# Substitutions in a nanobody against a bacterial dehydratase

The target, a bacterial dehydratase: MSEPAPGTVLPALTFGPFSRTLLALYAGVSGDHDPVHIDIDFAREAGLPDVFAHGMLSFGVLSRVVTRWSGMACLRSFRARFVSITHVHDLITCRGTVTEYLDEAGERRARIDLVVTAQDGRTTLTGEAVVAVDGFRDPPA

The starting nanobody, numbered sequentially along its chain: QVQLQESGGGLVQAGGSLRLSCAASGSTSIIERAGWYRQAPGKQREFVAISYGDDLFYAGSVKGRFTISRDNAKNTVYLQMNSLEPEDTAVYYCNVKIEGFEYWGQGTQVTVSA

A model of the two together, with the target as the first chain:
Amino acid sequence: MSEPAPGTVLPALTFGPFSRTLLALYAGVSGDHDPVHIDIDFAREAGLPDVFAHGMLSFGVLSRVVTRWSGMACLRSFRARFVSITHVHDLITCRGTVTEYLDEAGERRARIDLVVTAQDGRTTLTGEAVVAVDGFRDPPA
Amino acid sequence: QVQLQESGGGLVQAGGSLRLSCAASGSTSIIERAGWYRQAPGKQREFVAISYGDDLFYAGSVKGRFTISRDNAKNTVYLQMNSLEPEDTAVYYCNVKIEGFEYWGQGTQVTVSA
């Protein structure tokens, strides 16, 4: 693929709703059995209005913005900061923006800023990825 | 291997204040959720406060009196406890969630005398 200009926005990814069924399934497959994600009575006793989504579920969804754009093999680093909860039944939109190019470890790489927003405009995650940029820069004829 | 170190407990008179600290070490991974729980003698461990990014949640019995905060640069979670009552006497435990796994501190004693 051609090297995109800084400021280029990656294709967005929308995911959800984060149904109670989805959270229950994710709890089972991930091994994250924290009752704030599963048990409404526990969550309300803890002062929450309802169960809420596992942060790592949203983290995983966000990573797909990058990996489907660059491929998994090109991913060099991926990190995120948890900003706010994803409520049950939320829809999220994951976005990435190419911010700069780097030369690291003998390899040209792109830095991508990442953000996740819920349907009401809340930011739930922010993050950063670094990916290798290959083959589409002046390949031999 | 994440290690949690709690500090700041002690003996205080009713109406007084204490600030608990919980420093996480042994990982540079992001903290998804941090919180405080407590256990009084003969009772089950109960929820006190949770911080998830900018979202803060409190048990009804401490709301308005206790404040949870975080210093992400130091990987440290705080609990400011004001207007302490004898019913707040308990061992207080720090809890953090990193990469889907929960970690617990060993606890710090808080004793509130009448």

All structures and binding effects here are model predictions, and experiments might show otherwise.

## Candidate 1: E32V

The E32V variant is predicted to bind far less tightly than the starting design, our running best. In CDR1, Glu32 rests against the target's Gly55 and Phe82 and hydrogen-bonds to the Gly55 backbone. Valine cannot make that side-chain bond, and no reliable bound structure emerges. The bond may be worth more than the cost of sitting near the target's negative Asp32.

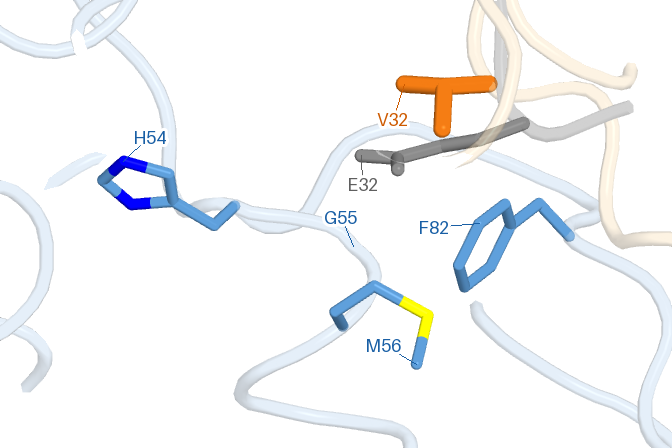
E32V near the target's Gly55 and Phe82, with the old side chain gray, the new one orange and target residues blue. Each close-up shows one of several predicted models, with close polar atoms joined by dashes; the text goes by what most predictions agree on, which may be fewer bonds.

## Candidate 2: I30V/E32V/G53F/D54K

The predicted effect of I30V/E32V/G53F/D54K is a large reduction in binding, with no dependable placement on the target. In the running best, Ile30 lies against the target's Phe59 and Phe82. In CDR2, Gly53 grazes the target's Phe82 and Val83, while Asp54 shares a backbone hydrogen bond with Val83. E32V alone was enough for such a loss, so we learn little about the others.

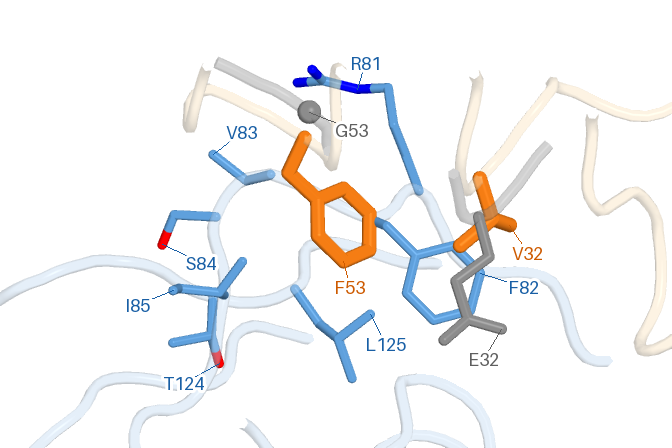
E32V and G53F, laid onto the earlier pose, near the target's Phe82, Val83 and Ser84.

## Candidate 3: K97M

With K97M, predicted binding deteriorates sharply. Lys97, in CDR3, forms salt bridges with the target's Asp32 and Asp34 and a hydrogen bond with its His37. Methionine has similar reach but no charged tip, which probably explains why the bound arrangement becomes uncertain.

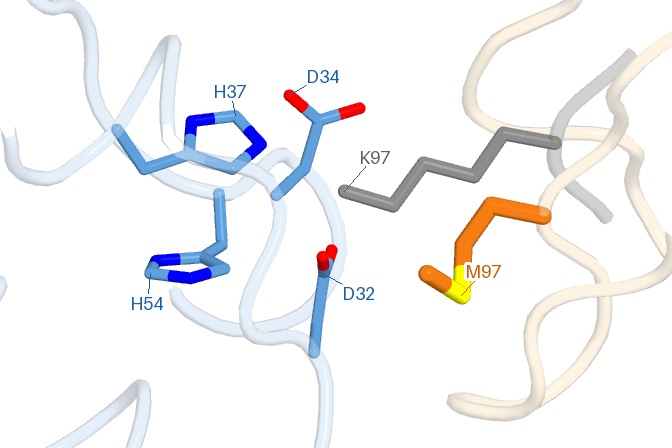
K97M beside the target's Asp32, Asp34 and His37.

## Candidate 4: R33N/Y52F/G53S/K97T

R33N/Y52F/G53S/K97T greatly weakens predicted affinity and leaves no trustworthy pose. It removes the charges that binder Arg33 and Lys97 offer the target's Asp34, and adds a side chain at Gly53. It also takes the hydroxyl from Tyr52, whose ring sits against the target's Phe52, Phe82, Ser84 and Ile85. Losing Lys97 could suffice, but the effects cannot be separated.

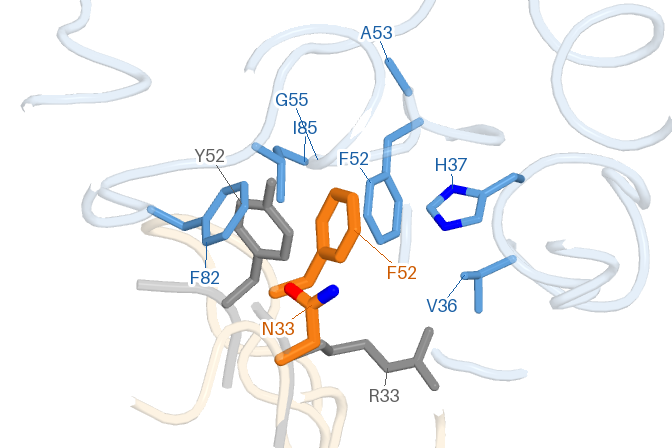
Y52F and R33N, laid onto the earlier pose, near the target's Val36, His37, Phe52 and Phe82.

## Candidate 5: Y52I/K97H

Y52I/K97H gives a much looser binder in the model, again without a convincing pose. Isoleucine replaces the broad ring of binder Tyr52. Histidine, shorter than lysine and mostly neutral, seems poorly suited to bridging the target's two aspartates. Either change could be responsible.

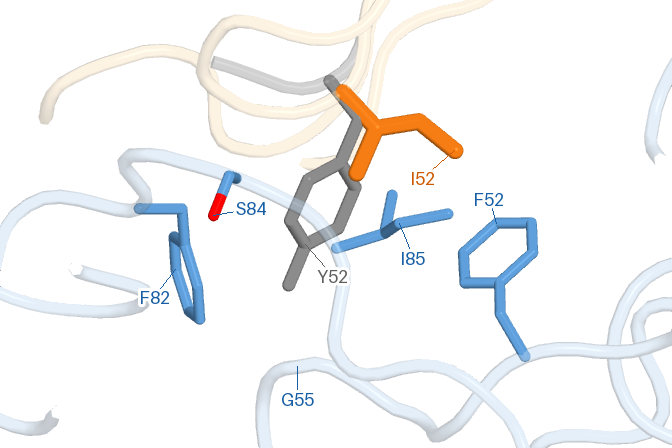
Y52I, laid onto the earlier pose, among the target's Phe52, Phe82, Ser84 and Ile85.

## Candidate 6: E102Q

The E102Q variant is predicted to bind more tightly than the running best. Glu102, in CDR3, holds a negative charge close to the target's Asp34. Glutamine is similar in size but neutral, and only brushes that residue, so the gain probably comes from relieving repulsion. E102Q is carried forward.

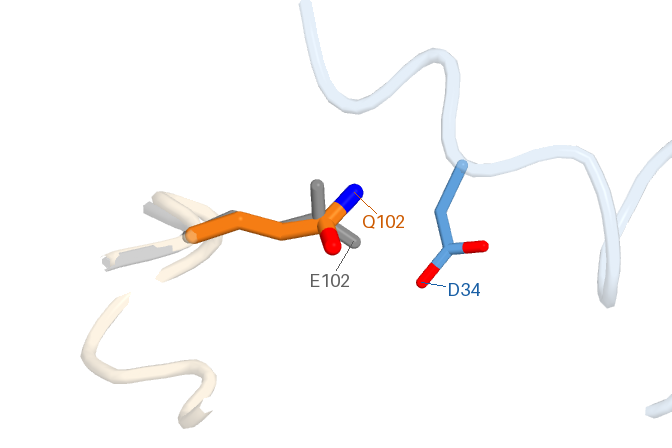
E102Q beside the target's Asp34.

## Candidate 7: G53K

The computed effect of G53K is a steep drop in binding, and the complex can no longer be placed reliably. Binder Gly53 makes only glancing contact with the target's Phe82 and Val83. There may be no room for a long side chain here, or CDR2 may need glycine's backbone freedom.

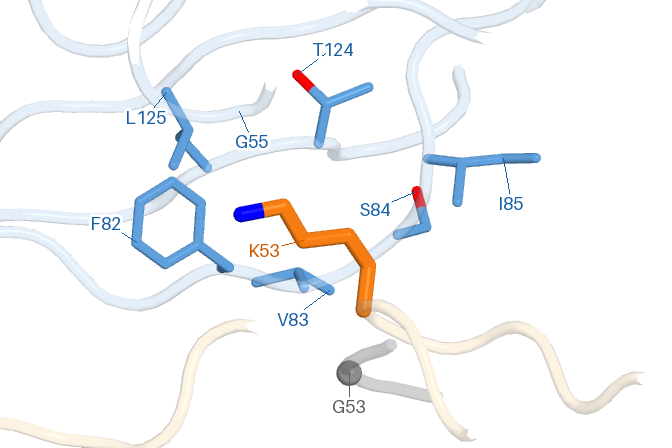
G53K, laid onto the earlier pose, near the target's Phe82, Val83, Ser84 and Ile85.

## Candidate 8: K97R

With K97R, modelled binding deteriorates greatly. Arginine keeps the salt bridges to the target's Asp32 and Asp34 but loses the hydrogen bond to its His37. Positive charge alone appears insufficient: lysine's compact tip may fit among these partners in a way that arginine's wide, flat one cannot.

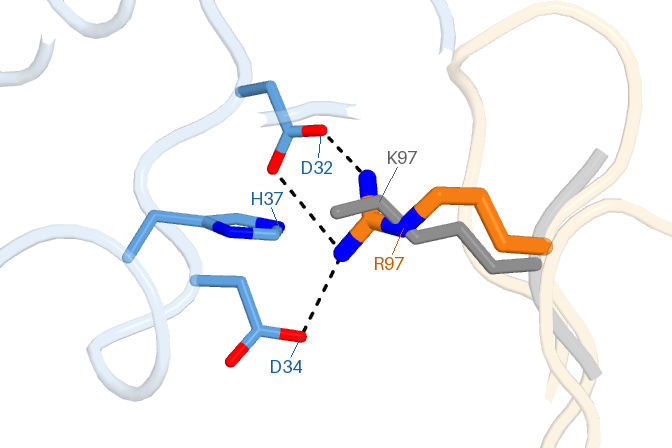
K97R with the target's Asp32, Asp34 and His37.

## Candidate 9: D54E

D54E leaves predicted affinity about as it is. The backbone hydrogen bond to the target's Val83 survives, as expected for a bond that involves no side chain. The longer glutamate also leans on Val83, without evident benefit, and the running best keeps Asp54.

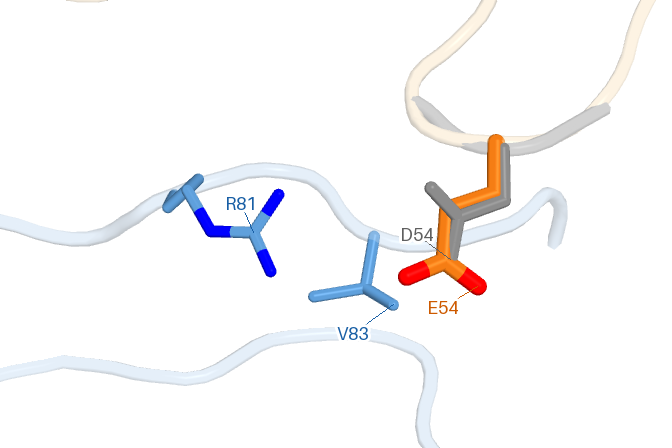
D54E near the target's Arg81 and Val83.

## Candidate 10: R33Y

R33Y yields a tighter predicted binder than the running best. In CDR1, a salt bridge to the target's Asp34 becomes a hydrogen bond, and the binder's framework Tyr37 gains contact with the target's Phe42. With binder Lys97 already pairing with Asp34, a neutral donor may serve better than another positive charge. R33Y is kept.

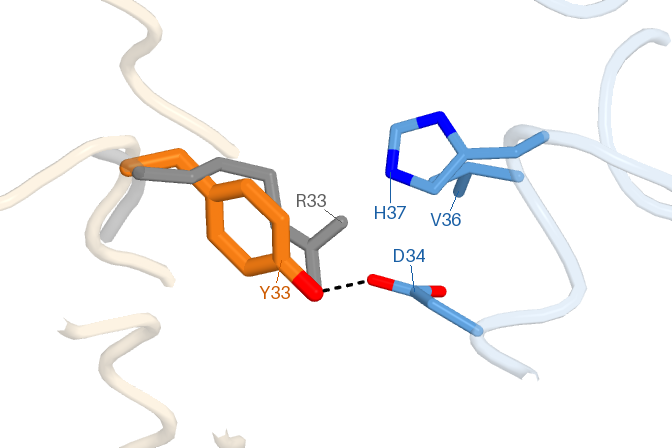
R33Y beside the target's Asp34, Val36 and His37.

## Candidate 11: I30S/Q102K

The I30S/Q102K variant is predicted to bind about as tightly as the running best. Ser30 gives up the target's Phe59, retains Phe82 and hydrogen-bonds to the backbone of Ala80. Lys102 adds a salt bridge to the target's Asp34.

Elsewhere, binder Tyr33, Phe47 and Phe57 gain contacts and Glu32 escapes the target's Asp32, while binder Tyr37 loses the target's Phe42. Gains and losses may cancel, and neither substitution is kept.

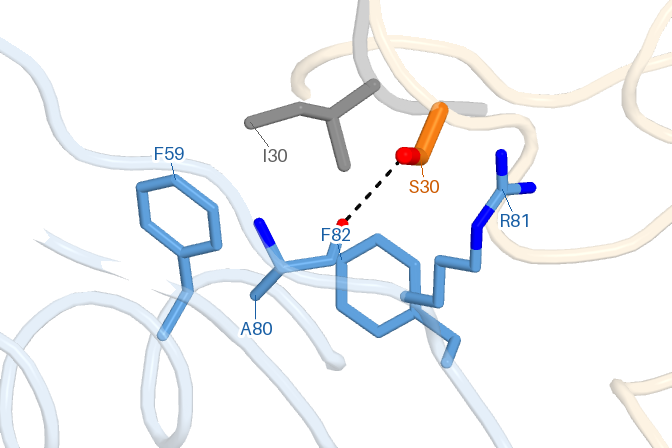
I30S near the target's Phe59, Ala80 and Phe82.

## Candidate 12: I30L/F101Q

The predicted effect of I30L/F101Q is an improvement in binding. Leu30 keeps the target's Phe59 and Phe82 and also reaches its Met56 and Ala80, suggesting a better fit to this hydrophobic patch. Position 101, in CDR3, has no consistent target contact before or after. The contacts point to leucine, but neither substitution is tested alone. Both are carried forward.

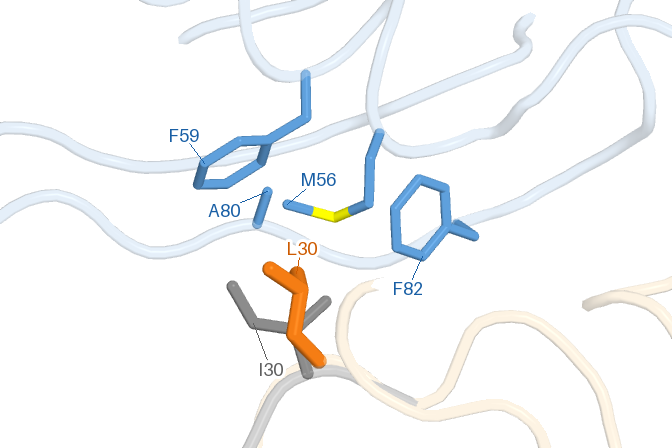
I30L among the target's Met56, Phe59, Ala80 and Phe82.

## Candidate 13: E99A

With E99A, computed binding is essentially unchanged. Glu99, in CDR3, only skims the target's Met56. Alanine settles against it, while binder Tyr33 loses some packing with the target's Asp34. The glutamate seems dispensable, but the running best stays as it is.

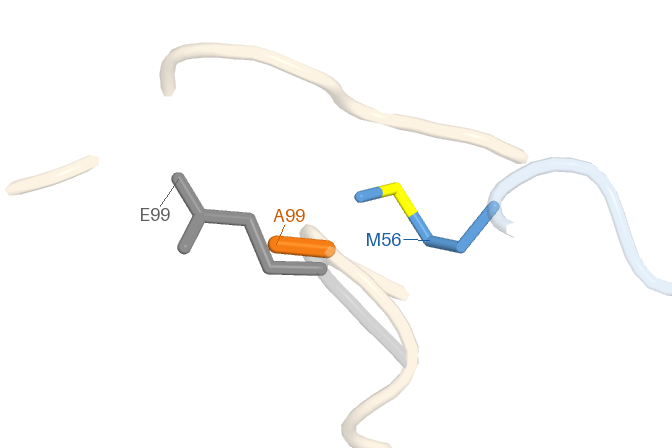
E99A beside the target's Met56.

## Candidate 14: D54E/L56R/F57L/E99A

D54E/L56R/F57L/E99A improves predicted affinity. In CDR2, Leu57 retains phenylalanine's contacts with the target's Leu48 and Ile85 and adds its Phe52. Glu54 keeps the backbone bond and rests on the target's Val83, Ala99 grazes its Met56, and position 56 makes no lasting contact with either side chain.

Binder Asp55 now packs against the target's Ile85, and framework Gly60 gains a backbone hydrogen bond with its Ala46, though Tyr33 again loses packing with Asp34. D54E and E99A were each neutral earlier, so a closer fit around Leu57 is a plausible but unproven cause. All four are kept.

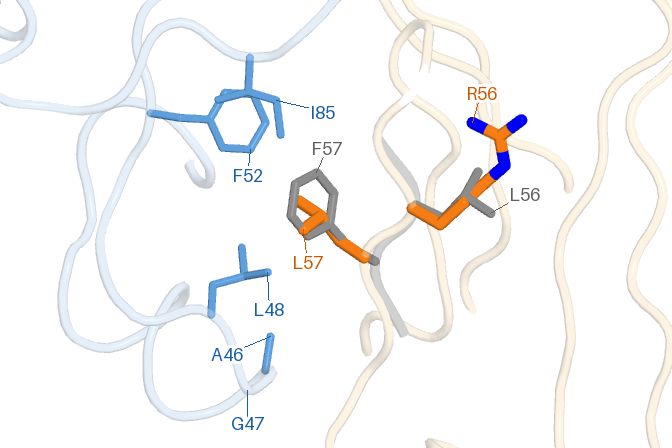
F57L and L56R near the target's Leu48, Phe52 and Ile85.

## Candidate 15: I31L

I31L gives a binder predicted to be about as tight as the running best. Both side chains at this CDR1 position make only marginal contact with the target's Phe82, so their shape probably matters little. Ile31 stays.

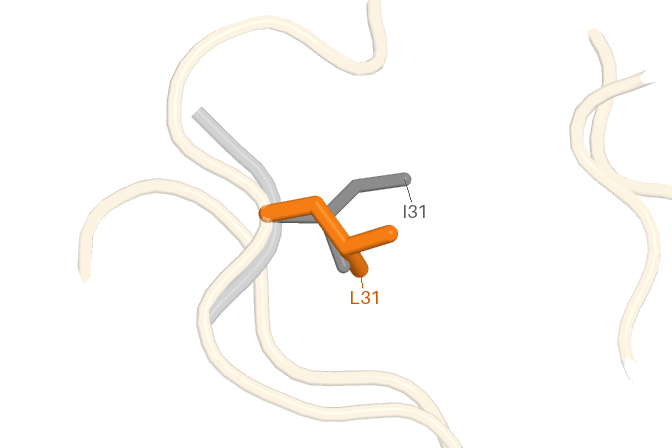
I31L, with no target residue close enough to be drawn.

## Candidate 16: Y52L

The Y52L variant is predicted to bind less tightly than the running best. Leucine still meets the target's Ser84 and Ile85 but loses its Phe52 and Phe82. New contacts from binder Glu32 and Ala99 to the target's Met56 do not compensate. Tyrosine's ring seems to span a gap that leucine cannot.

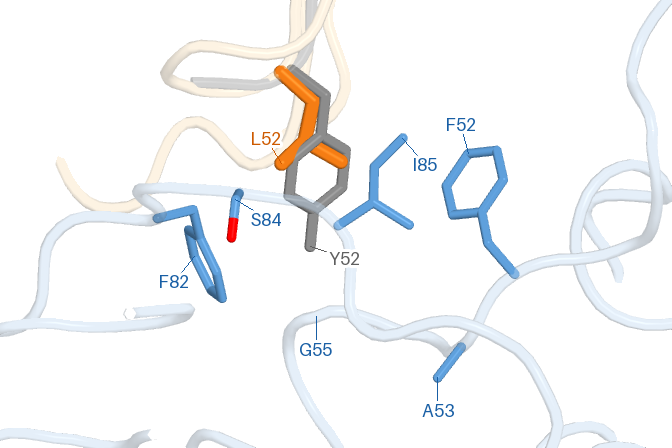
Y52L among the target's Phe52, Phe82, Ser84 and Ile85.

## Candidate 17: L30S/Y52W

The modelled effect of L30S/Y52W is a large reduction in binding. Ser30 abandons the target's Met56 and Phe59, only brushing Ala80 and Phe82. Trp52 keeps tyrosine's partners, adds the target's His37 and Gly55, and hydrogen-bonds to its Ser84 backbone. Binder Glu32 gains a bond to the target's Met56 backbone, but binder Tyr37 and Ile50 lose the target's Phe42 and Phe52, respectively.

Serine at 30 was tolerated in candidate 11, which hints that tryptophan's bulk displaces its neighbors. That background differed, however, and losing Leu30 may also be costly.

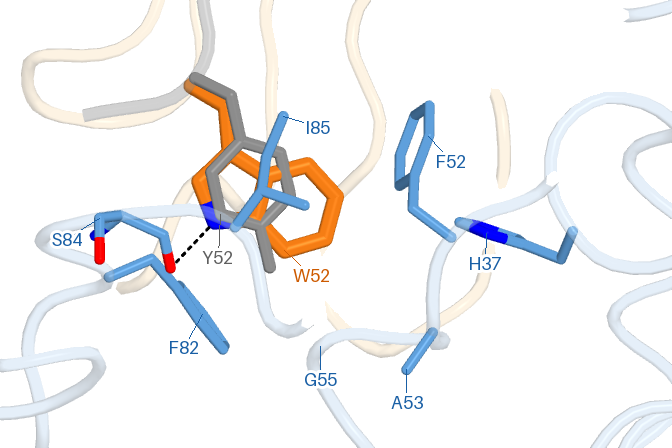
Y52W near the target's His37, Phe52, Phe82 and Ser84.

## What the predictions favor

The best design overall is candidate 14, carrying I30L/R33Y/D54E/L56R/F57L/E99A/F101Q/E102Q. It has a confidently modelled interface and is predicted to bind far better than the starting nanobody.

Its sequence: QVQLQESGGGLVQAGGSLRLSCAASGSTSLIEYAGWYRQAPGKQREFVAISYGEDRLYAGSVKGRFTISRDNAKNTVYLQMNSLEPEDTAVYYCNVKIAGQQYWGQGTQVTVSA

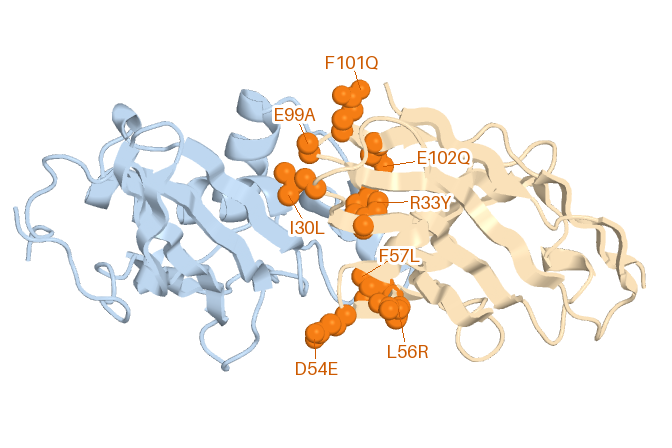
The final complex, with the target pale blue, the binder pale orange and side chains that differ from the start as orange spheres.

At the target's Asp32, Asp34 and His37, the predictions favor lysine at binder position 97, where even arginine falls well short. Around it they prefer neutral polar residues: Tyr33 as a hydrogen-bond donor and Gln102 in place of an acid.

On the hydrophobic surfaces, they favor Tyr52 spanning the target's Phe52, Phe82 and Ile85. The best design also sets Leu30 against the target's Met56, Phe59 and Phe82, and Leu57 against its Leu48, Phe52 and Ile85, though both leucines arrived with other substitutions. Framework Tyr37, Phe47 and Gly60 extend the interface to the target's Phe42 and Ala46.

Bonds to the target's backbone complete the fit: binder Glu32 to Gly55, Asp55 to Ile85, and either acidic residue at 54, through its own backbone, to Val83. Binder positions 31 and 99 tolerate the changes tried.

The predictions argue against replacing Lys97, putting valine at 32, putting a long side chain on Gly53 or shrinking Tyr52 to leucine. They also give little reason to chase extra contacts or salt bridges for their own sake.